# Editing a nanobody against a manganese transport regulator

The target is the manganese transport regulator from Bacillaceae.

Target sequence: MASPSEEKYLEEIYYAVLKNGYTSVTEMAISLNVSVSSVTKMVQKLSKEGYLYYKRYEKIRMTEKGLLKGETLAYNHQILEEFFHLIELDKDQIPQEVANIEYHISGNAVSKIRDFISKEKYEVN

Starting nanobody, numbered sequentially along the chain: QVQLQESGGGLVQAGGSLRLSCAASGSLTNLKAMGWYRQAPGKQRELVAAILTLGVKKYANSVKGRFTISRDNAANTVYLQMNSLKPEDTAVYYCNVELYAGGLHSENYWGQGTQVTVSS

Structure prediction before any mutation:
Amino acid sequence: MASPSEEKYLEEIYYAVLKNGYTSVTEMAISLNVSVSSVTKMVQKLSKEGYLYYKRYEKIRMTEKGLLKGETLAYNHQILEEFFHLIELDKDQIPQEVANIEYHISGNAVSKIRDFISKEKYEVN
Amino acid sequence: QVQLQESGGGLVQAGGSLRLSCAASGSLTNLKAMGWYRQAPGKQRELVAAILTLGVKKYANSVKGRFTISRDNAANTVYLQMNSLKPEDTAVYYCNVELYAGGLHSENYWGQGTQVTVSS
């Protein structure tokens, strides 16, 4: 349903909302390194799709649908990061490698990776 | 927003054991890792051990087989069991909590540090 670009915004908004209860267009523009106009257009779209509460010039908050989606995306991020640690990818590269794939991998594939991690009691360097 | 309290350091003879504890309080939403770093005089702070949210454990090569990290999730407390201690393990040991902060960013919180001194 949500596109990779939409998911990137939703995950970033989710972390900010968990920390502060809300966020802003300006904060998201900085965090995502995009223009304020791009953020405004995307948050209006996400609000229309039922993920956000947003009115122009006001703070951004998440709906229940938005929070559930953000929670799923954040959990998938954790799973992929731990997987790359488990297979001993160079630690400096792990954040970027997760970022490269996390919005393009299916929930089923991530679930299988989680199951693999849980079965293996690993100690890595 | 996260506060860390270390304990368990001290002076021990080579071959001895110590157990470090670190209790975390505050908001641990989006926890990435809990663990231990150390810094000897004149050296850079280095990872000793970490435990990730799903239970994957990481160790520095120099401590593997001698140190064991564990976590009590109910108490938000991480432990480092240090066995077969060597003079080279002498350092200030810092508890670390790492939280996801979006994008490629994380937030790191540090304890005050606890001195471990291993005499020959």
């Amino acid at each position: 349903m949500a596109s990779p670009s939409e998911e990137k915004y939703l995950e970033e908004i989710y972390y900010a909302v968990l920390k502060n209860g809300y966020t802003s267009v300006t904060e998201m523009a900085i965090s995502l390194n995009v223009s304020v106009s791009s953020v405004t257009k995307m948050v209006q779209k996400l609000s229309k799709e039922g993920y956000l509460y947003y009115k122009r010039y006001e703070k951004i908050r998440m709906t229940e649908k938005g929070l559930l989606k953000g929670e799923t995306l954040a959990y998938n991020h954790q799973i992929l990061e731990e997987f790359f640690h488990l297979i001993e990818l160079d630690k400096d590269q792990i954040p970027q490698e997760v970022a490269n794939i996390e919005y393009h991998i299916s929930g089923n594939a991530v679930s299988k990776i989680r199951d693999f991690i849980s079965k293996e009691k690993y100690e890595v360097n | 927003q996260v506060q860390l309290q270390e304990s368990g350091g001290g002076l021990v003879q080579a071959g001895g054991s110590l157990r470090l504890s670190c209790a975390a309080s505050g908001s641990l939403t989006n926890l990435k890792a809990m663990g231990w770093y150390r810094q000897a005089p004149g050296k850079q702070r280095e990872l000793v051990a970490a435990i990730l949210t799903l239970g994957v454990k990481k160790y520095a090569n120099s401590v593997k087989g001698r140190f064991t990290i564990s976590r009590d999730n109910a108490a938000n407390t991480v432990y480092l069991q240090m066995n077969s201690l060597k003079p080279e393990d002498t350092a200030v040991y810092y508890c670390n909590v790492e939280l996801y902060a979006g994008g490629l960013h994380s937030e790191n919180y540090w304890g005050q540090g606890t001195q471990v001194t291993v005499s020959s």

All structures and binding effects here are model predictions, and experiments could show something different.

## Trial 1: L52→H/Y59→N

L52→H/Y59→N is predicted to destabilize the complex severely. In the baseline, the starting design, CDR2 residue L52 rests against target E82 and H85, while Y59 lies on target E123 and pairs its backbone with V124. The variant has no reliable docked position. Losing nonpolar surface at either site could be responsible.

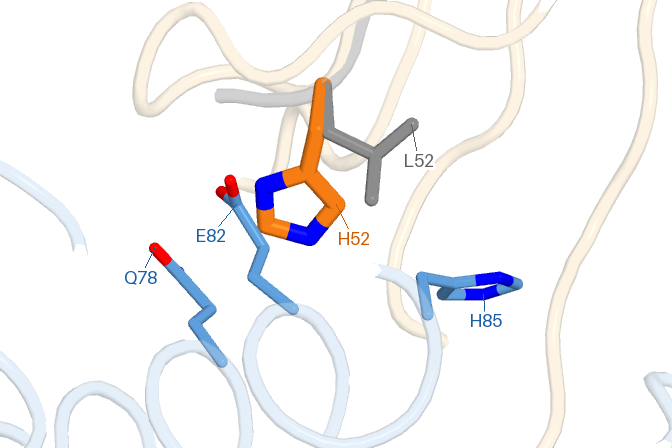
L52→H overlaid on the baseline pose near target Q78, E82 and H85, with the old side chain gray, the new one orange and target residues blue. Each close-up shows one of several predicted models, with close polar atoms joined by dashes; the text counts only contacts that most of the models share.

## Trial 2: T29→Y/L54→V

With T29→Y/L54→V, predicted stability is essentially unchanged. In CDR1, tyrosine leans on target L18, which threonine only grazed. In CDR2, valine keeps leucine's contacts with target Y75, I79, E82 and I117 and adds Q78 and a backbone hydrogen bond to K121. Other backbone bonds appear, but binder L104 leaves target P95. The baseline stays.

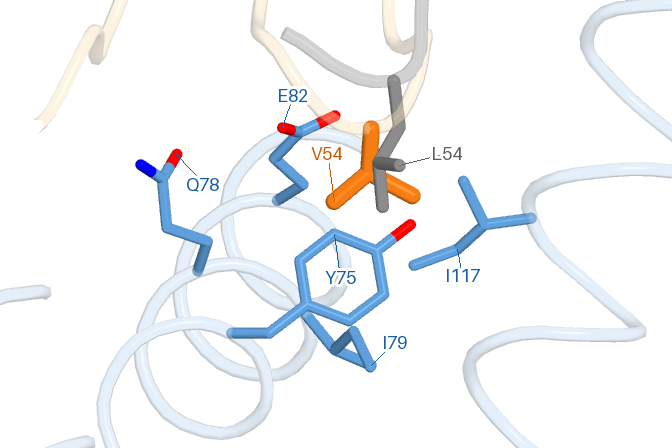
L54→V among target Y75, Q78, I79, E82 and I117.

## Trial 3: L52→G/Y59→F

L52→G/Y59→F also leaves the predicted stability about where it was, and is not kept. Glycine scarcely reaches target E82, phenylalanine finds no lasting partner, and binder K57 loses its backbone bond to target Y122. Meanwhile binder T53 gains hydrogen bonds to target Q78 and E82, and the binder's V56 backbone gains one to E82. These may offset the losses.

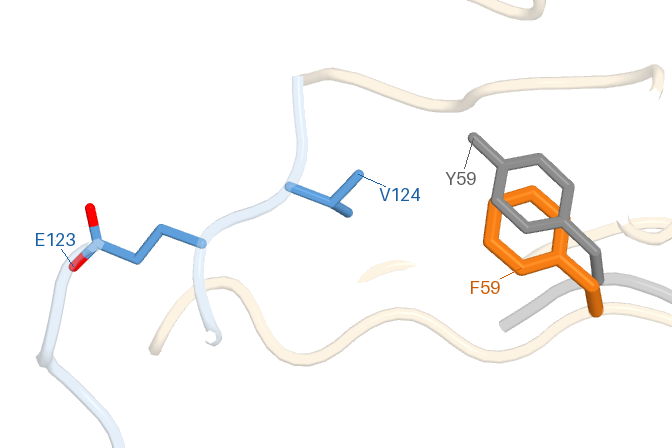
Y59→F beside target E123 and V124.

## Trial 4: N30→G/K58→R

N30→G/K58→R is predicted to destabilize the complex. Binder N30 sits against target Y15 in the baseline, and K58 against target V124; the variant's placement is uncertain. Glycine removes a side chain and loosens CDR1, while arginine keeps the charge, but their effects cannot be separated here.

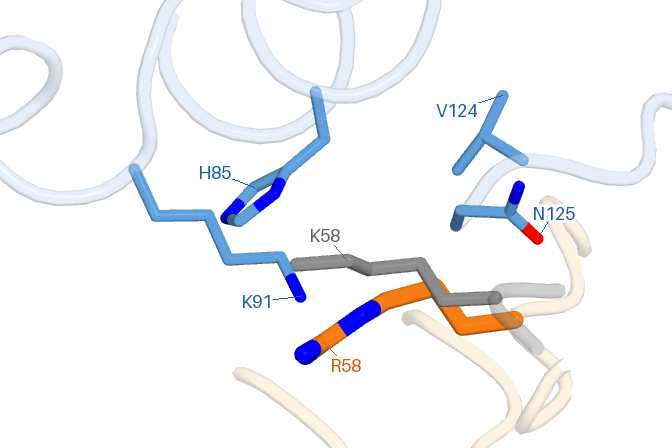
K58→R near target H85, K91, V124 and N125.

## Trial 5: N30→D

On its own, N30→D is predicted to destabilize the complex, and the model cannot settle on a binding mode. Aspartate is nearly the same shape as asparagine, so charge is the likely problem: a carboxylate is costly to strip of water against the ring of target Y15.

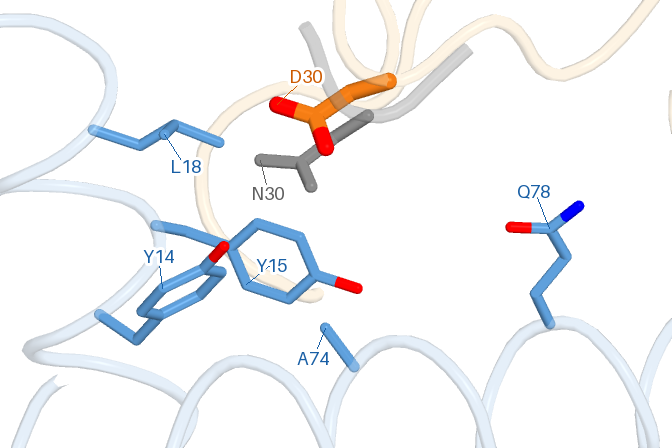
N30→D near target Y14, Y15, L18, A74 and Q78.

## Trial 6: L52→I

The prediction for L52→I is a strongly destabilized complex. Leucine's fit against target E82 and H85 gives way to an ill-defined arrangement. The two residues are isomers, which points to shape: isoleucine branches next to the backbone and may crowd the loop or its neighbors.

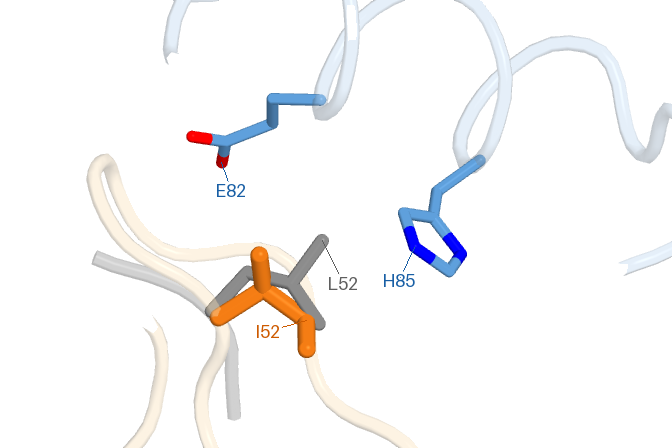
L52→I beside target E82 and H85.

## Trial 7: N30→V/L54→W

N30→V/L54→W is predicted to destabilize the complex greatly, leaving no trustworthy pose. Binder L54 nestles among target Y75, I79, E82 and I117, where an indole may be too bulky. Valine also alters the contact with target Y15, so tryptophan cannot take all the blame.

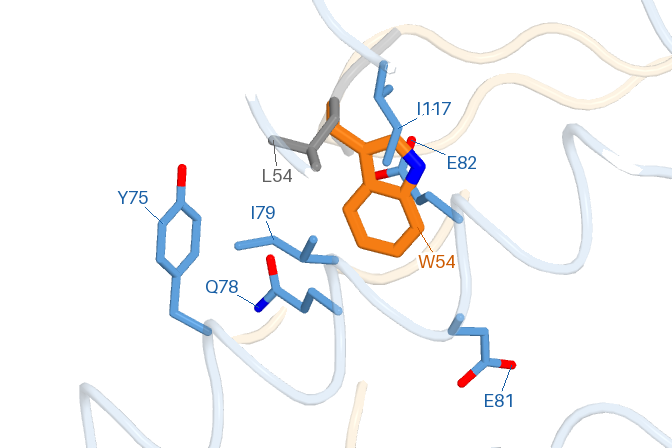
L54→W overlaid on the baseline pose, with target Y75, Q78, I79, E81, E82 and I117.

## Trial 8: L54→A

L54→A brings a large predicted destabilization, and the docking becomes unreliable. Alanine could still offer the backbone hydrogen bond to target E82, but a methyl group probably leaves too much space between target Y75, I79 and I117 unfilled.

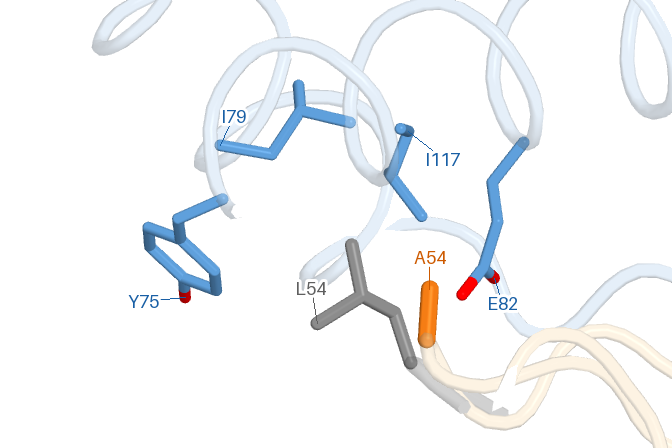
L54→A overlaid on the baseline pose, with target Y75, I79, E82 and I117.

## Trial 9: L52→I/T53→Y

Together, L52→I/T53→Y are predicted to destabilize the complex sharply. Binder T53 normally bonds to target E82 through its backbone, but no clear interface emerges. Isoleucine alone does comparable damage, so all we learn of tyrosine is that it offers no rescue.

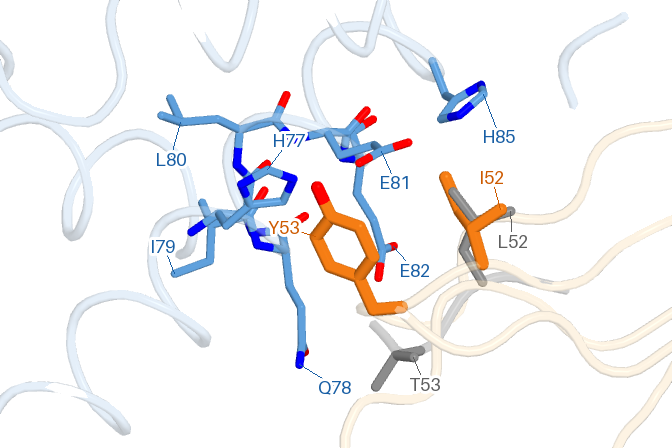
L52→I/T53→Y overlaid on the baseline pose, with target H77 through E82 and H85.

## Trial 10: Y59→D/G102→N

The complex is predicted to be heavily destabilized by Y59→D/G102→N, with no dependable geometry. Aspartate replaces a ring lying on target E123, inviting repulsion between like charges. In CDR3, G102 just brushes target E12 and Y15, and may allow a turn that asparagine fits less well. Either could matter.

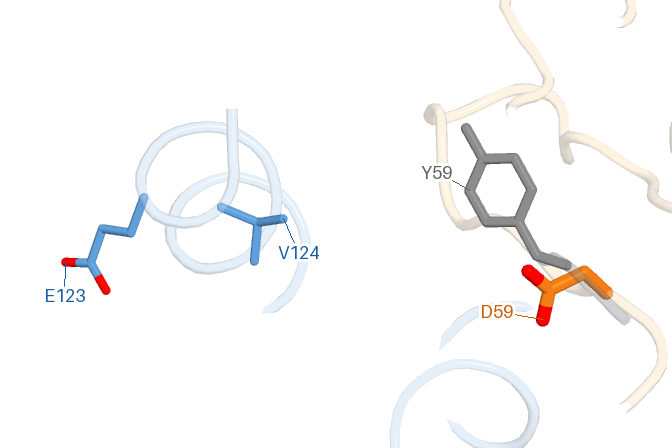
Y59→D beside target E123 and V124.

## Trial 11: L31→F/K57→Q

L31→F/K57→Q is predicted to destabilize the complex, and its pose is doubtful. Binder L31 only skims target Q78, and K57 uses its backbone to bond with target Y122 and V124. Neither side chain has an obvious interface role, so the contacts do not explain the loss.

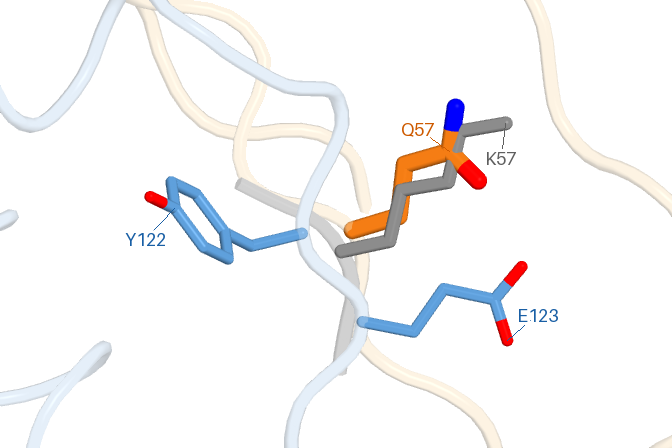
K57→Q beside target Y122 and E123.

## Trial 12: L54→I

For L54→I, the model predicts a major destabilization and no consistent docking. Isoleucine has leucine's volume, yet apparently cannot replace it among target Y75, I79 and I117. Branching near the backbone is not a sufficient explanation, since valine is tolerated, albeit alongside T29→Y. Exact shape seems to matter.

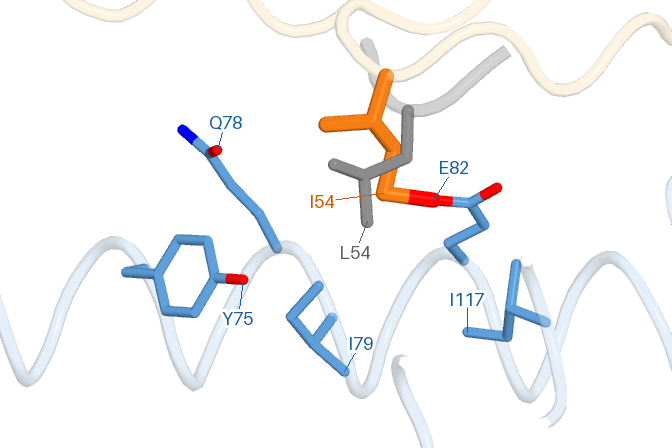
L54→I among target Y75, Q78, I79, E82 and I117.

## Trial 13: L52→F

L52→F is predicted to stabilize the complex substantially and becomes the baseline. Phenylalanine touches the same target residues as leucine, E82 and H85, so the gain presumably lies in the quality of the fit. A flat, nonpolar ring can cover both the glutamate's methylenes and the histidine's ring. Size alone is no guide, given that glycine is tolerated alongside Y59→F and isoleucine is not.

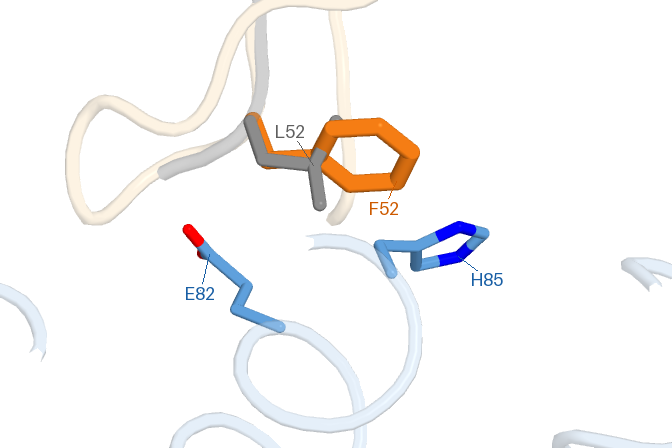
L52→F beside target E82 and H85.

## Trial 14: F52→L/L54→D

Against this baseline, F52→L/L54→D is predicted to destabilize the complex drastically, and no credible pose remains. The first edit undoes the phenylalanine's gain. The second puts a negative charge where leucine now meets target Y75, Q78, I79 and E82, a largely nonpolar spot bordered by an acid. Both probably contribute, and neither is kept.

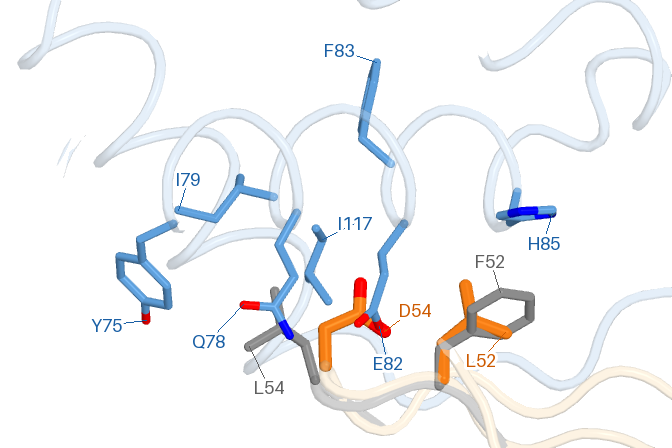
F52→L/L54→D overlaid on the baseline pose, with target Y75, Q78, I79, E82, F83, H85 and I117.

## Trial 15: G103→S/H105→R

G103→S/H105→R is predicted to stabilize the complex by a wide margin, and both CDR3 edits are carried forward. Serine keeps glycine's backbone hydrogen bond to target E12, adds a side-chain bond to it, and makes a backbone bond to target H77. Where histidine had no steady partner, arginine forms a salt bridge with E12 and a hydrogen bond to target S31.

A hydroxyl and a guanidinium both suit a carboxylate, though the credit cannot be divided. CDR1 also engages more closely: binder N30 touches target L18 and bonds to the Y15 backbone, and the binder's K32 backbone bonds to target Q78.

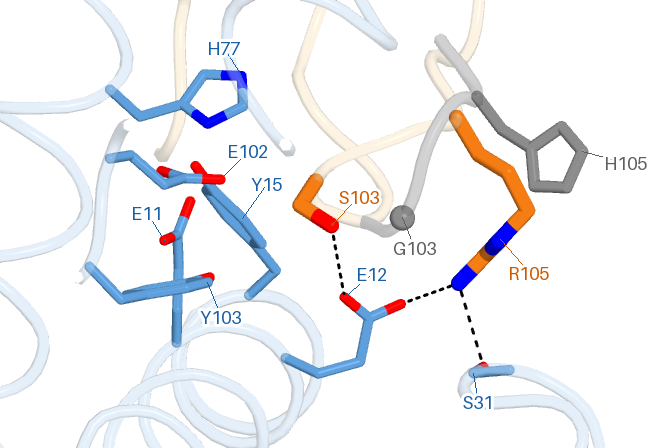
G103→S/H105→R with target E11, E12, Y15, S31, H77, E102 and Y103.

## Trial 16: T29→I

T29→I makes no appreciable difference to predicted stability and is left behind. Threonine already rests on target L18 in this baseline, and isoleucine does the same, while binder N30 loses its own contact with L18. The extra hydrocarbon seems to buy nothing overall.

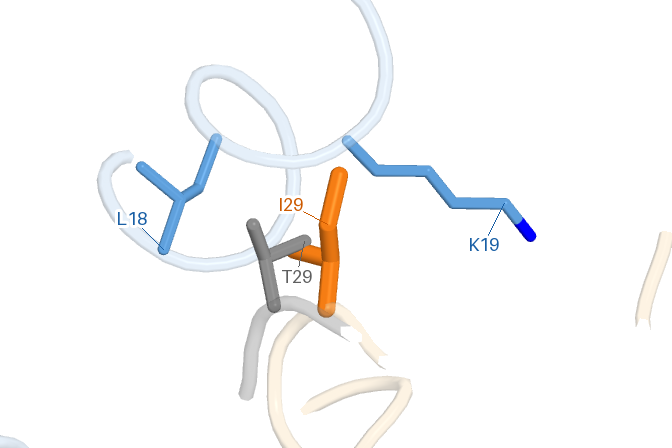
T29→I beside target L18 and K19.

## Trial 17: N30→L/K58→R

N30→L/K58→R is predicted to stabilize the complex and joins the baseline. Leucine gives up asparagine's hydrogen bond but spreads across target Y15, L18 and K19, whose ring and aliphatic carbons suit it. Binder K58 by now contacts and hydrogen-bonds to target H85; arginine keeps this, reaches target E88 and bonds to the L89 backbone.

Nearby, binder K64 gains a salt bridge with target E88 and binder V56 meets target H85, while several hydrogen bonds are exchanged elsewhere. K58→R also features in trial 4, with glycine at 30 and a different baseline, so its own share remains uncertain.

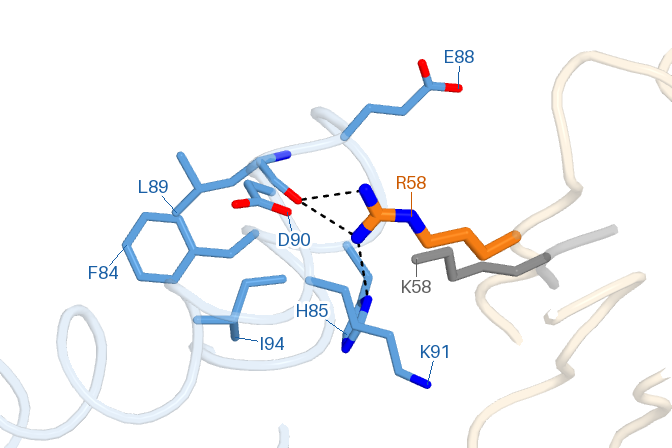
K58→R with target F84, H85, E88, L89, D90, K91 and I94.

## Trial 18: F52→L/R58→L

F52→L/R58→L is predicted to destabilize the complex, so the baseline stands. Leucine at 52 still touches target E82 and H85. Leucine at 58 retains contact with H85 but loses the hydrogen bonds to H85 and L89 and the reach to E88. The new contacts of binder V56 and K64 disappear too. Losing the ring and losing the polar contacts may both count.

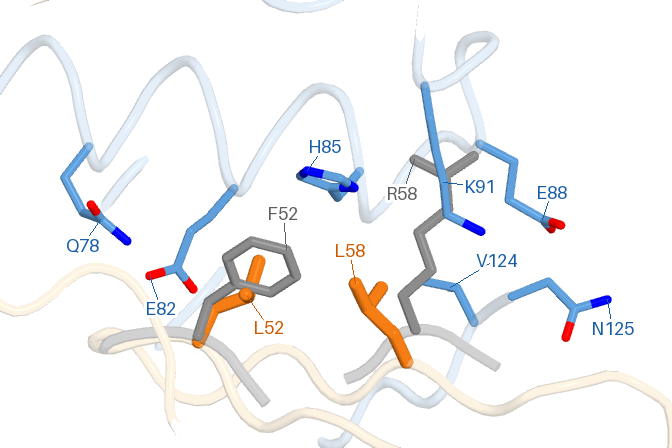
F52→L/R58→L with target Q78, E82, H85, E88, K91, V124 and N125.

## The final design

The best design comes from trial 17 and carries N30→L/L52→F/K58→R/G103→S/H105→R. Its interface is modelled with confidence, and the complex is predicted to be far more stable than at the start.

Final sequence: QVQLQESGGGLVQAGGSLRLSCAASGSLTLLKAMGWYRQAPGKQRELVAAIFTLGVKRYANSVKGRFTISRDNAANTVYLQMNSLKPEDTAVYYCNVELYAGSLRSENYWGQGTQVTVSS

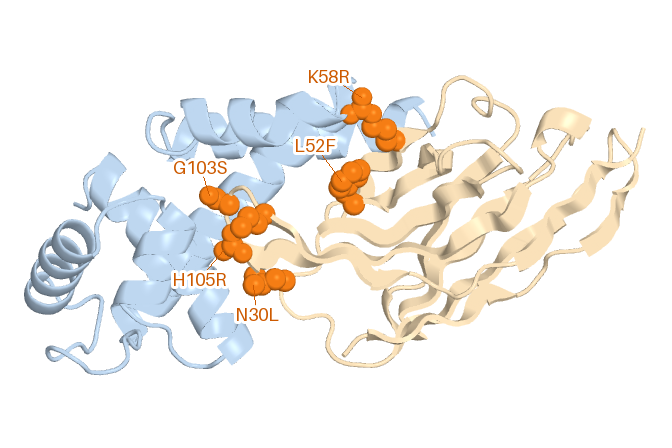
The whole final complex, with the target pale blue, the binder pale orange and the side chains that differ from the start as orange spheres.

## What this target wants from a binder

Along the target helix bearing Y75 to H85, the predictions favor closely fitted nonpolar side chains: phenylalanine at binder 52 against E82 and H85, and leucine at 54 against Y75 and I79. The backbone at binder 53, 54 and 56 supplies hydrogen bonds to target E82. The early backbone pairing with the target's C-terminus is absent from the final interface.

At target Y15, L18 and K19, they favor leucine at binder 30, with Y100 spanning from target Y15 to H77, Q78 and E81. Around these patches they favor donors and complementary charges: binder S103 and R105 for target E12, and R58 for target H85, E88 and the L89 backbone. These four edits are supported only as pairs. Unedited binder K32, K64 and E107 form salt bridges with target E81, E88 and K19, respectively.

The predictions argue against aspartate at binder 30, isoleucine at 52, and alanine or isoleucine at 54. Tryptophan or aspartate at 54 and small polar residues at 59 also look unfavorable, though each comes with another edit. Enlarging position 29 shows no predicted benefit. Above all, at 52 and 54 the predictions favor a particular shape, and even swapping leucine for its isomer is costly.